Researcher: The target is a BRO-N domain-containing protein from Staphylococcus, possibly just one domain of it: MIKQIFNDKEIRFIEKEDEYWAVAGDVAKVLGYSHTPHMTRLLDESEKAVHNVVTVKGKQNAVIILEIGIYEAIWNSRRDEAQEF

The starting binder is an antibody Fv: VH: DVQLQESGPSLVKPSQTLSLTCSVTGDLDNSLLESWIRKFPGNRLEYMGYVLWFGSLSYNPSLKSRISITRDTSKNQYYLDLNSVTTEDTATYYCANSIYPYWGQGTLVTVSA VL: DIVLTQSPATLSVTPGNSVSLSCRASQSVSKRFHWYQQKSHESPRLLIKAASPHLSGIPSRFSGSGSGTDFTLSINSVETEDFGMYFCQQQKGRLQTFGGGTKLEIK

In silico complex, binder last:
């Protein structure tokens, strides 16, 4: 598991099937989504999966997203804010 | 707002390396994804590649042997090197935050003997 | 590579009339499909993201439709500020490509 920092927030990455996936909850925090499902519902099913990840409370199932899903989530966060006004 | 500005030479000789700098400024101190795109004479756009804020790269396969995209996060600068240029590399080069609606103004690079 | 074919190459229109621009992909790109406008001496501007959603600051006369391989940009009641180049883009995976462009010009 690889950790990356953006704006003092940590994003956890895992390797799965020869690709890197990010923990969706971490991405949602970086991008300012109030709930992870608000971000992930906008992504294709092929860009997300459930994976067992290590947390402070032990191993837990978490939603993970592909790199392309990160890029889509970045885009959607700015658009969603603008559209609500 | 984020602003991007390309800089570098406007004229490069064949067989040399084309080197450009993208300077990023604004309310985002670091961009999440930065791309290089070029527009050829005749209005054809080509996506050259990108770099993510954590260093992951992707290059257009047609350029993979000649292209290098690097960054200096302390300066918020991104760099394009394109080796062994020919007149076919004459284009307007843009740096862009491909996910955000921010593009630089573009810089015309002419490859001529 | 996914090839995007735009048609027509040039479209002449009198302001006030409506137009449709076509873009066809060589294979399905799902919703990873976008439209850009580029006016003379300007950088490209994103008009339509994910085929149809409206973006803040984009006039409502622009709309996108289509899915899979066939996509359309519609401009209802073209205004003089709309003339310029229009490009489609796909962003499936890490390999991104653009169409050849449609020039929208005054008739």
């Amino acid at each position: 598991m690889i950790k990356q920092i953006f704006n003092d927030k940590e994003i956890r990455f895992i390797e799965k099937e020869d690709e890197y996936w990010a923990v969706a909850g971490d991405v949602a925090k970086v991008l300012g989504y109030s709930h992870t499902p608000h971000m992930t519902r906008l992504l294709d099913e092929s860009e997300k999966a459930v994976h067992n990840v290590v947390t402070v409370k032990g191993k837990q199932n978490a939603v993970i997203i592909l790199e392309i899903g990160i890029y889509e989530a970045i885009w959607n966060s700015r658009r969603d804010e603008a559209q609500e006004f | 707002d984020v602003q991007l500005q390309e800089s570098g030479p406007s004229l490069v000789k064949p067989s040399q390396t084309l080197s450009l700098t993208c300077s990023v400024t604004g309310d985002l101190d670091n961009s999440l994804l930065e791309s290089w795109i070029r527009k050829f004479p005749g209005n054809r756009l080509e996506y050259m590649g990108y770099v993510l804020w954590f260093g992951s790269l992707s290059y257009n396969p047609s350029l993979k042997s000649r292209i290098s995209i690097t960054r200096d996060t302390s300066k918020n600068q991104y760099y394009l090197d394109l080796n062994s240029v020919t007149t076919e590399d004459t284009a307007t080069y843009y740096c862009a935050n491909s996910i955000y609606p921010y593009w630089g103004q573009g810089t015309l690079v002419t490859v001529s003997a | 590579d996914i090839v995007l074919t735009q048609s027509p190459a040039t479209l002449s229109v009198t302001p006030g009339n409506s137009v449709s621009l076509s873009c066809r992909a060589s294979q399905s790109v799902s919703k990873r499909f976008h439209w850009y406008q580029q006016k003379s001496h300007e950088s490209p501007r994103l008009l339509i993201k994910a085929a149809s959603p409206h973006l803040s600051g984009i006039p409502s006369r622009f709309s996108g439709s289509g899915s899979g391989t066939d996509f359309t940009l519609s401009i209802n009641s073209v205004e003089t500020e709309d003339f310029g180049m229009y490009f489609c883009q796909q962003q499936k995976g890490r390999l991104q490509t653009f169409g050849g462009g449609t020039k929208l010009e005054i008739k």

How does it sit?

Modeller: These structures and outcomes are computed predictions, with no binding measurements behind them. Numbering runs sequentially along each chain. Binder residues are marked HC (heavy chain) or LC (light chain), and unmarked residues are the target's.

HC Trp53 and HC Phe54, in CDR-H2, cover a patch of strand residues including Phe6, Ile11 and Phe13. CDR-H3 lies against helical Tyr71, Ile74 and Trp75. LC Arg32 forms salt bridges with Asp44 and Glu47.

Researcher: Could HC Leu52Phe, HC Leu57Thr, HC Ser98Glu and LC Lys31Asp together strengthen binding?

Modeller: Yes, predicted binding improves greatly, and this becomes the parent sequence. The binder shifts, and HC Phe52 spans Glu67, Ile70, Tyr71 and Ile74, where leucine reached only Glu67. The other positions had no stable contacts. Now HC Glu98 hydrogen-bonds to Tyr71, LC Asp31 forms a salt bridge with Arg79, and HC Thr57 grazes Glu67. This variant alone cannot apportion the credit.

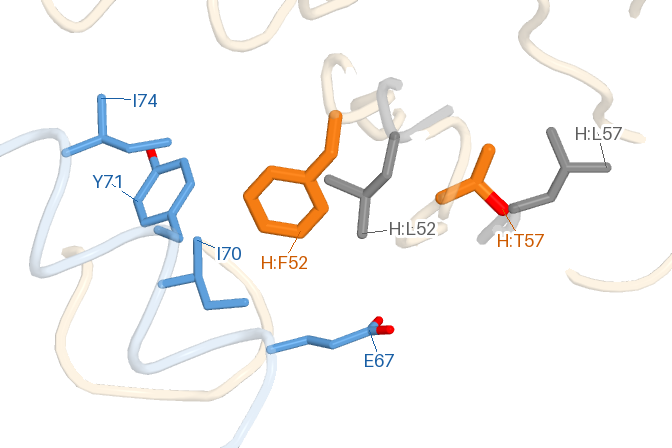
HC Leu52Phe and HC Leu57Thr beside Glu67, Ile70, Tyr71 and Ile74, with old side chains gray, new ones orange and target residues blue. These views use one predicted model apiece and draw its polar contacts as dashes; the discussion ignores those that don't recur across predictions.

Researcher: Rate the reversal HC Phe52Leu.

Modeller: Harmful, most likely. Leucine only brushes Ile70 and Ile74 and loses Glu67 and Tyr71. The broad aromatic ring seems to cover this helix face better than a smaller, branched side chain.

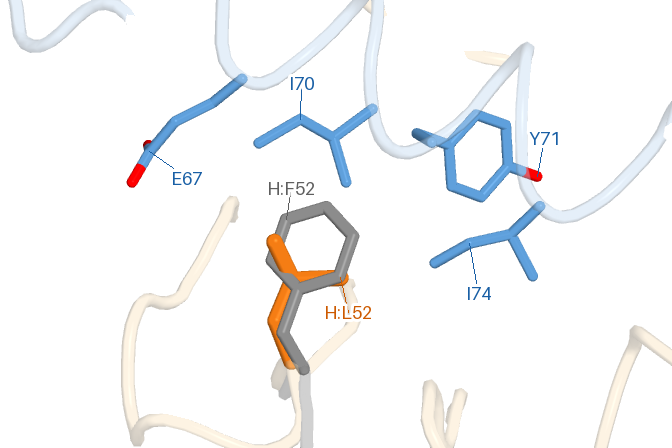
HC Phe52Leu with Glu67, Ile70, Tyr71 and Ile74.

Researcher: What's the verdict on HC Leu32Asp, HC Leu33Trp, LC Arg32Glu and LC Leu55Ile?

Modeller: Unfavourable, with much weaker predicted binding. The variant cannot be placed reliably, so its contacts are unknown. In the parent, the HC leucines meet Ile74 and Tyr71, LC Leu55 skims Gln83, and LC Arg32 pairs with Asp44, Glu47 and Glu72. Putting acids against nonpolar or acidic surfaces could be costly, as could tryptophan's bulk.

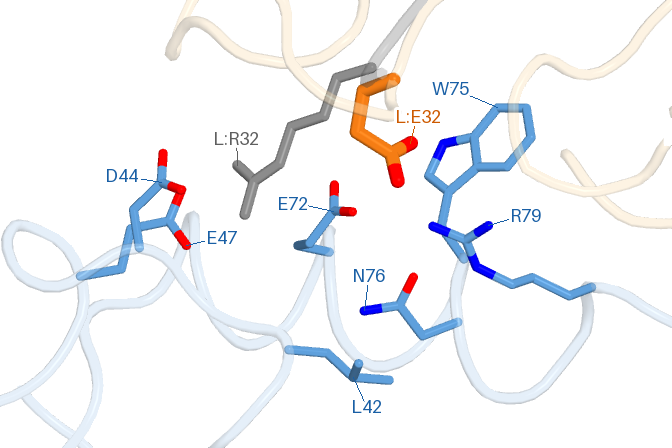
LC Arg32Glu laid onto the parent's pose, near Asp44, Glu47 and Glu72.

Researcher: I'm deciding whether to order HC Ser56Gly. Does it bind better or worse than the parent sequence?

Modeller: Neither, it's predicted to be about the same. Serine's hydrogen bond to Glu67 gives way to a faint contact, suggesting that bond contributes little.

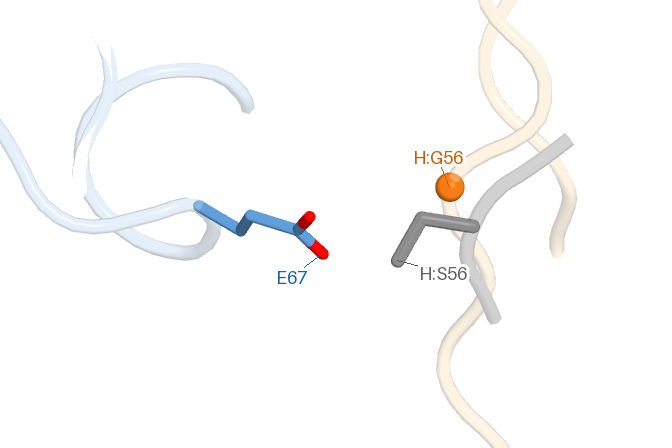
HC Ser56Gly beside Glu67.

Researcher: Could HC Ser56Asn boost binding?

Modeller: No, binding likely stays level. Asparagine keeps a hydrogen bond to Glu67 and also rests against it. This CDR-H2 position appears tolerant of small or polar residues.

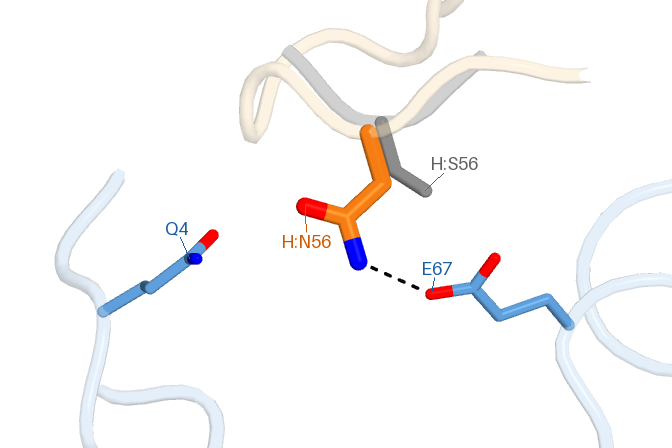
HC Ser56Asn near Gln4 and Glu67.

Researcher: How would you rate HC Tyr100Asn?

Modeller: Neutral, most likely. Tyrosine lies against Arg78 and hydrogen-bonds to it, whereas asparagine just grazes Arg78 and Glu81. New contacts may compensate, including HC Glu98 with Trp75 and LC Ala50 with Arg79.

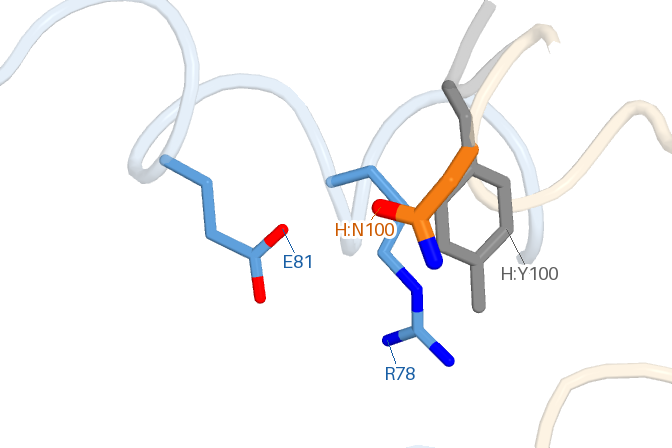
HC Tyr100Asn with Arg78 and Glu81.

Researcher: And the verdict on HC Phe54Ile?

Modeller: Unfavourable: predicted binding is far weaker. Phenylalanine touches both Phe13 and Ile70, linking strand and helix. Isoleucine keeps Phe13 but trades Ile70 for Tyr20. The binder moves, taking HC Phe52 off Tyr71 and Ile74, and HC Ile99 off Trp75. The ring's shape seems to matter, since being hydrophobic is not enough.

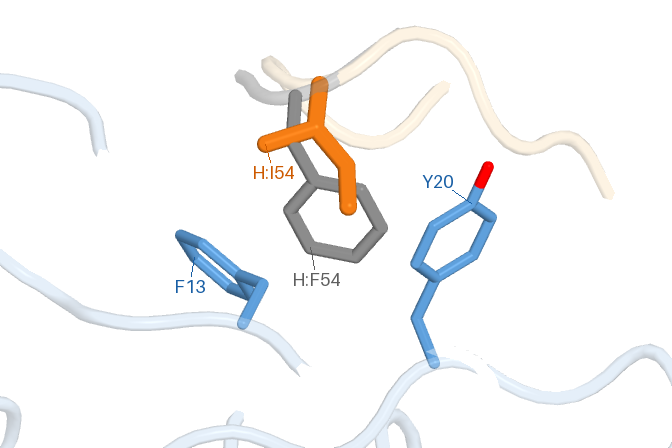
HC Phe54Ile near Phe13 and Tyr20, with the parent laid onto the new pose.

Researcher: Would LC Gly93Pro bind better or worse?

Modeller: Better; predicted binding improves, and this becomes the parent sequence. Glycine made no lasting contact, while proline nestles against Ile68 and Tyr71. It adds nonpolar surface and may also stiffen CDR-L3. HC Glu98 settles against Tyr71 and HC Tyr100 hydrogen-bonds to Glu81, although LC Gln91 loses a hydrogen bond to Trp75.

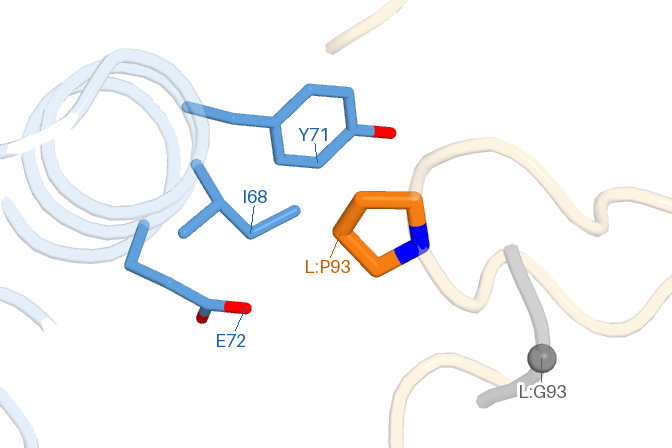
LC Gly93Pro near Ile68, Tyr71 and Glu72, with the previous parent laid onto the new pose.

Researcher: Could LC Ser52Thr improve binding?

Modeller: No, expect about the same binding. Serine has no stable contact and threonine only brushes Gln83, so an extra methyl group at this edge of CDR-L2 probably has little to grip.

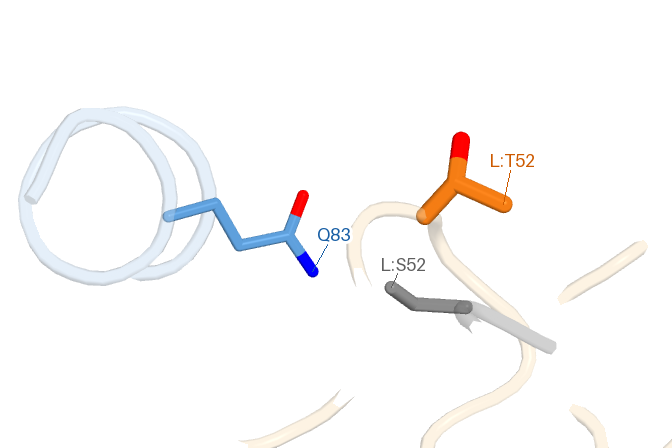
LC Ser52Thr beside Gln83.

Researcher: Rate HC Ser31Asp, HC Leu33Ala, HC Tyr102Ile and LC Gln91Arg together.

Modeller: Very harmful, most likely. HC Ala33 keeps Tyr71 but loses Ile74, HC Ile102 loses Phe85, and HC Asp31 gives up a faint touch on Phe6. LC Arg91 swaps light contact with Tyr71 and Trp75 for a salt bridge to Glu72. The binder shifts, pulling HC Trp53 off Ile11 and Val30. The added charge pairing apparently cannot repay the lost packing.

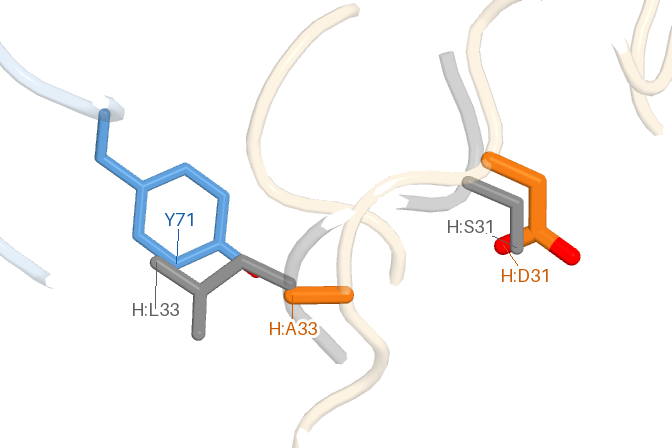
HC Leu33Ala and HC Ser31Asp with Tyr71, the parent laid onto the new pose.

Researcher: What's the verdict on HC Leu28Val, HC Leu33Tyr, HC Phe52Ile and LC Asp31Ser?

Modeller: Unfavourable, with a large predicted loss and no trustworthy binding position. In the parent, HC Leu28 only skims Phe6, but HC Leu33 and HC Phe52 both cover Tyr71 and Ile74, and LC Asp31 pairs with Arg79. Reshaping that packing and removing the charge are both plausible causes.

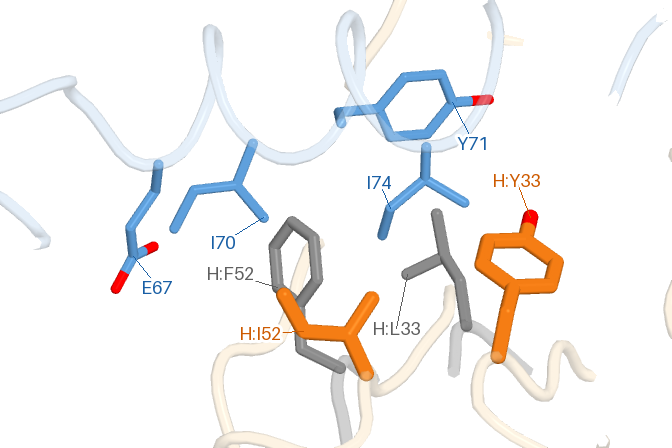
HC Phe52Ile and HC Leu33Tyr laid onto the parent's pose, near Glu67, Ile70, Tyr71 and Ile74.

Researcher: Should I expect better or worse binding from HC Tyr100His, HC Tyr102Val, LC Ser56Tyr and LC Pro93Ala?

Modeller: Worse; predicted binding drops. HC His100 loses the hydrogen bond to Glu81, and HC Val102 leaves Phe85, which LC Tyr56 now reaches instead. LC Ala93 lacks proline's contacts with Ile68 and Tyr71, and HC Glu98 loses its hydrogen bond to Tyr71. Removing proline is a reasonable suspect given its earlier benefit, but it isn't isolated here.

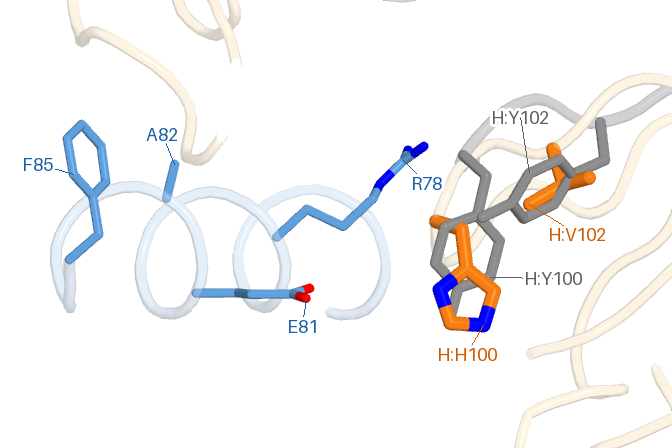
HC Tyr100His and HC Tyr102Val near Arg78, Glu81 and Phe85.

Researcher: Could HC Leu32Phe, HC Ser56Asn, HC Tyr102Thr and LC Arg94Lys boost binding?

Modeller: No, they likely reduce it sharply. HC Phe32 adds Ile70 to leucine's Phe6 and Ile74, but the binder moves, and HC Leu33 and HC Phe52 both lose Ile74. The larger ring may crowd out its neighbours. HC Asn56 loses the Glu67 hydrogen bond, HC Thr102 leaves Phe85, and LC Lys94 drops faint contacts with Glu67 and Ile68, so the cause stays uncertain.

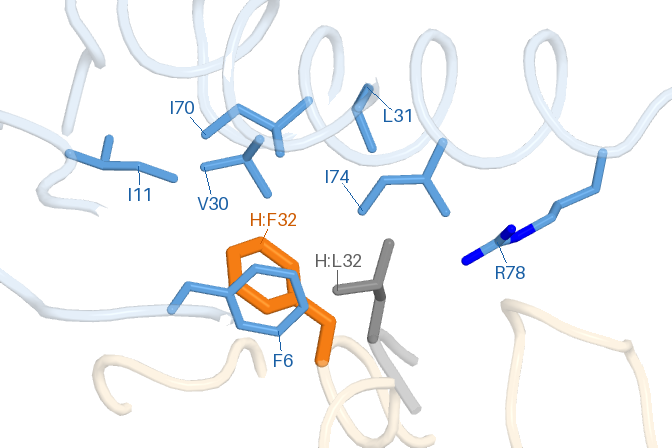
HC Leu32Phe among target residues including Phe6, Ile70 and Ile74.

Researcher: Rate LC Asp31Leu.

Modeller: Strongly harmful, most likely. The salt bridge to Arg79 dwindles to a glancing contact. The binder shifts, with HC Leu33 and HC Phe52 losing Ile74, and HC Trp53 losing Ile11. This CDR-L1 charge pair may steady the whole interface.

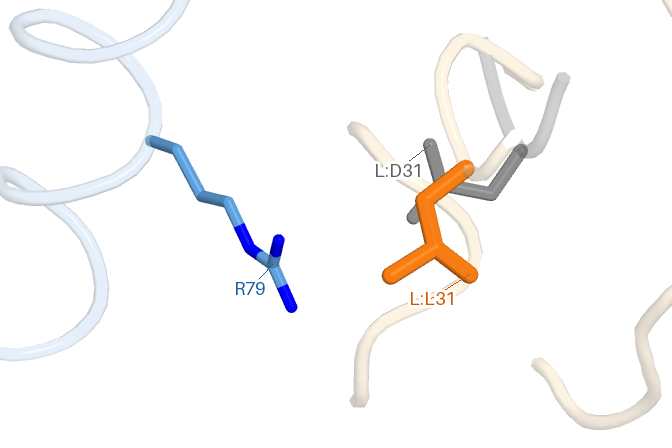
LC Asp31Leu beside Arg79.

Researcher: Your verdict on HC Phe52Leu, HC Trp53Phe, HC Ile99Leu and LC Arg94Tyr?

Modeller: Unfavourable, with far weaker binding expected. In a shifted pose, HC Leu52 retains only Glu67. HC Phe53 meets Gln4, leaving tryptophan's hydrophobic site among Phe6, Ile11, Val30, Ile70 and Ile74. HC Leu99 loses Tyr71 and Trp75 despite gaining a backbone hydrogen bond to Arg78, and LC Tyr94 finds no stable partner. Shrinking neighbouring aromatics probably leaves the central surface poorly filled.

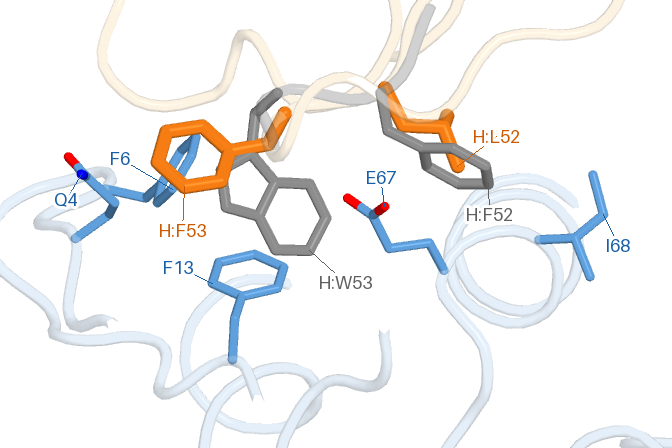
HC Trp53Phe and HC Phe52Leu near Gln4, Phe6 and Glu67, with the parent laid onto the new pose.

Researcher: If I order HC Asp29Ser, HC Asn30Thr, HC Leu32Pro and HC Ile99Leu together, is binding better or worse?

Modeller: Worse, the predictions say. In CDR-H1, HC Ser29 and HC Thr30 lose hydrogen bonds to Asn7 and Arg78 respectively, while HC Pro32 keeps Phe6 and Ile74. The pose changes, HC Leu99 again misses Tyr71 and Trp75, and HC Glu98 lets go of Tyr71. Either the polar losses or the altered CDR-H3 fit could be responsible.

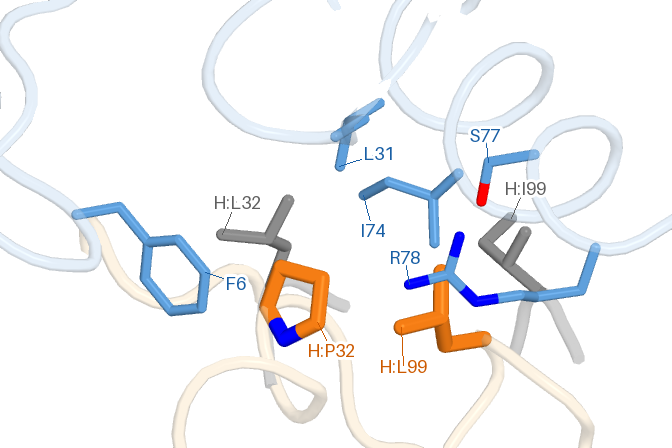
HC Ile99Leu and HC Leu32Pro near Phe6, Ile74 and Arg78, with the parent laid onto the new pose.

Researcher: Could LC Asp31Ser on its own strengthen binding?

Modeller: No, it likely weakens it greatly. Serine loses Arg79 and the binder shifts, taking HC Phe52 off Ile74 and HC Trp53 off Ile11 and Val30. Neither polar serine nor nonpolar leucine substitutes for aspartate, which points to the negative charge as what matters.

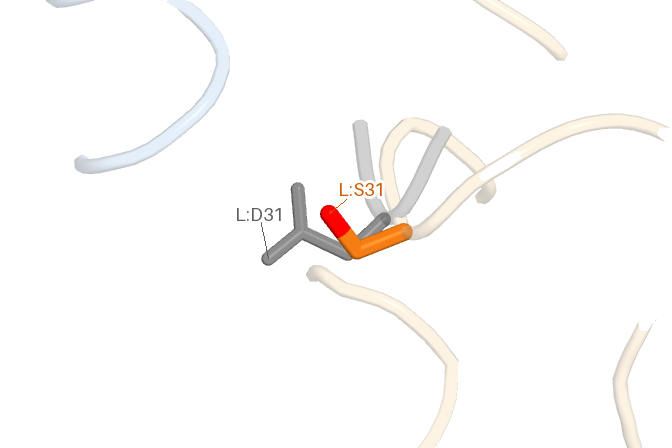
LC Asp31Ser, with the parent laid onto the new pose.

Researcher: Rate HC Asp29Ser, HC Leu33Ile, HC Tyr50Trp and LC Arg32Glu.

Modeller: Very harmful, most likely. LC Glu32 loses arginine's salt bridge to Glu72 and its contact with Trp75, merely brushing Asn76. HC Ser29 loses the Asn7 hydrogen bond, and HC Trp50 only grazes Ile68 and Tyr71, where tyrosine sat against Tyr71. HC Ile33 keeps leucine's contacts. Repulsion from Glu72 is plausible, though the charge reversal isn't isolated.

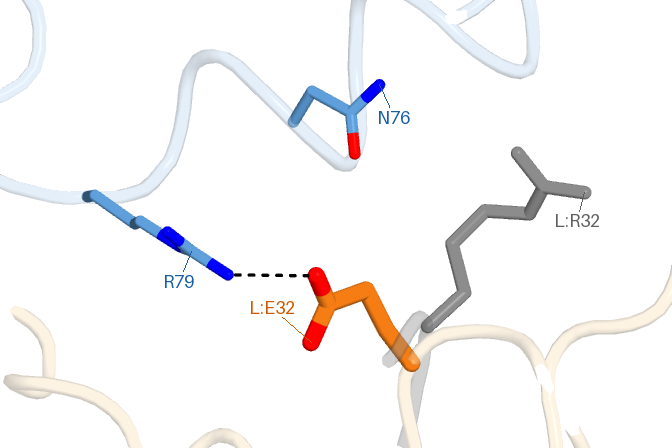
LC Arg32Glu near Asn76 and Arg79, with the parent laid onto the new pose.

Researcher: Which design comes out best, and what does this target want?

Modeller: The best carries HC Leu52Phe, HC Leu57Thr, HC Ser98Glu, LC Lys31Asp and LC Gly93Pro. Its interface is confidently modelled, and its predicted binding is far better than the starting design's: VH: DVQLQESGPSLVKPSQTLSLTCSVTGDLDNSLLESWIRKFPGNRLEYMGYVFWFGSTSYNPSLKSRISITRDTSKNQYYLDLNSVTTEDTATYYCANEIYPYWGQGTLVTVSA VL: DIVLTQSPATLSVTPGNSVSLSCRASQSVSDRFHWYQQKSHESPRLLIKAASPHLSGIPSRFSGSGSGTDFTLSINSVETEDFGMYFCQQQKPRLQTFGGGTKLEIK

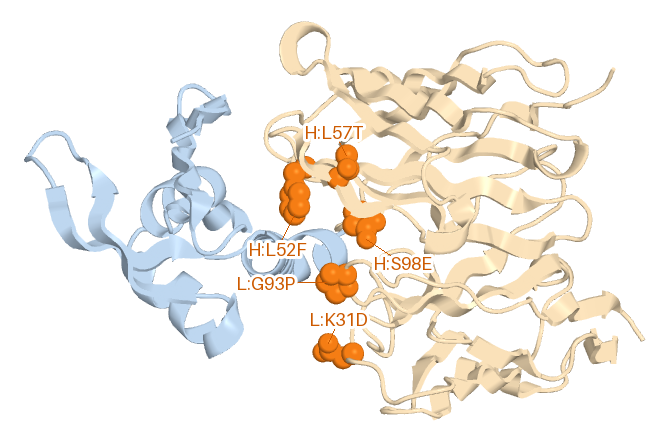
The whole final complex, with the target pale blue, the binder pale orange and side chains that differ from the start as orange spheres.

The predictions favour close hydrophobic coverage of Ile70, Tyr71, Ile74, Trp75 and the neighbouring strands. Single replacements support phenylalanine at HC 52 and HC 54, proline at LC 93 against Ile68 and Tyr71, and aspartate at LC 31 opposite Arg79.

Combined variants suggest, less firmly, keeping HC Trp53 in its hydrophobic site, HC Leu32, HC Leu33 and HC Ile99 against the helix, and positively charged LC Arg32 beside Glu72. HC 56, HC 100 and LC 52 tolerate the replacements tried singly.

The predictions argue against swapping the CDR-H2 phenylalanines for branched side chains, removing the charge at LC 31, or gaining an outlying contact at the cost of the packing around Ile74.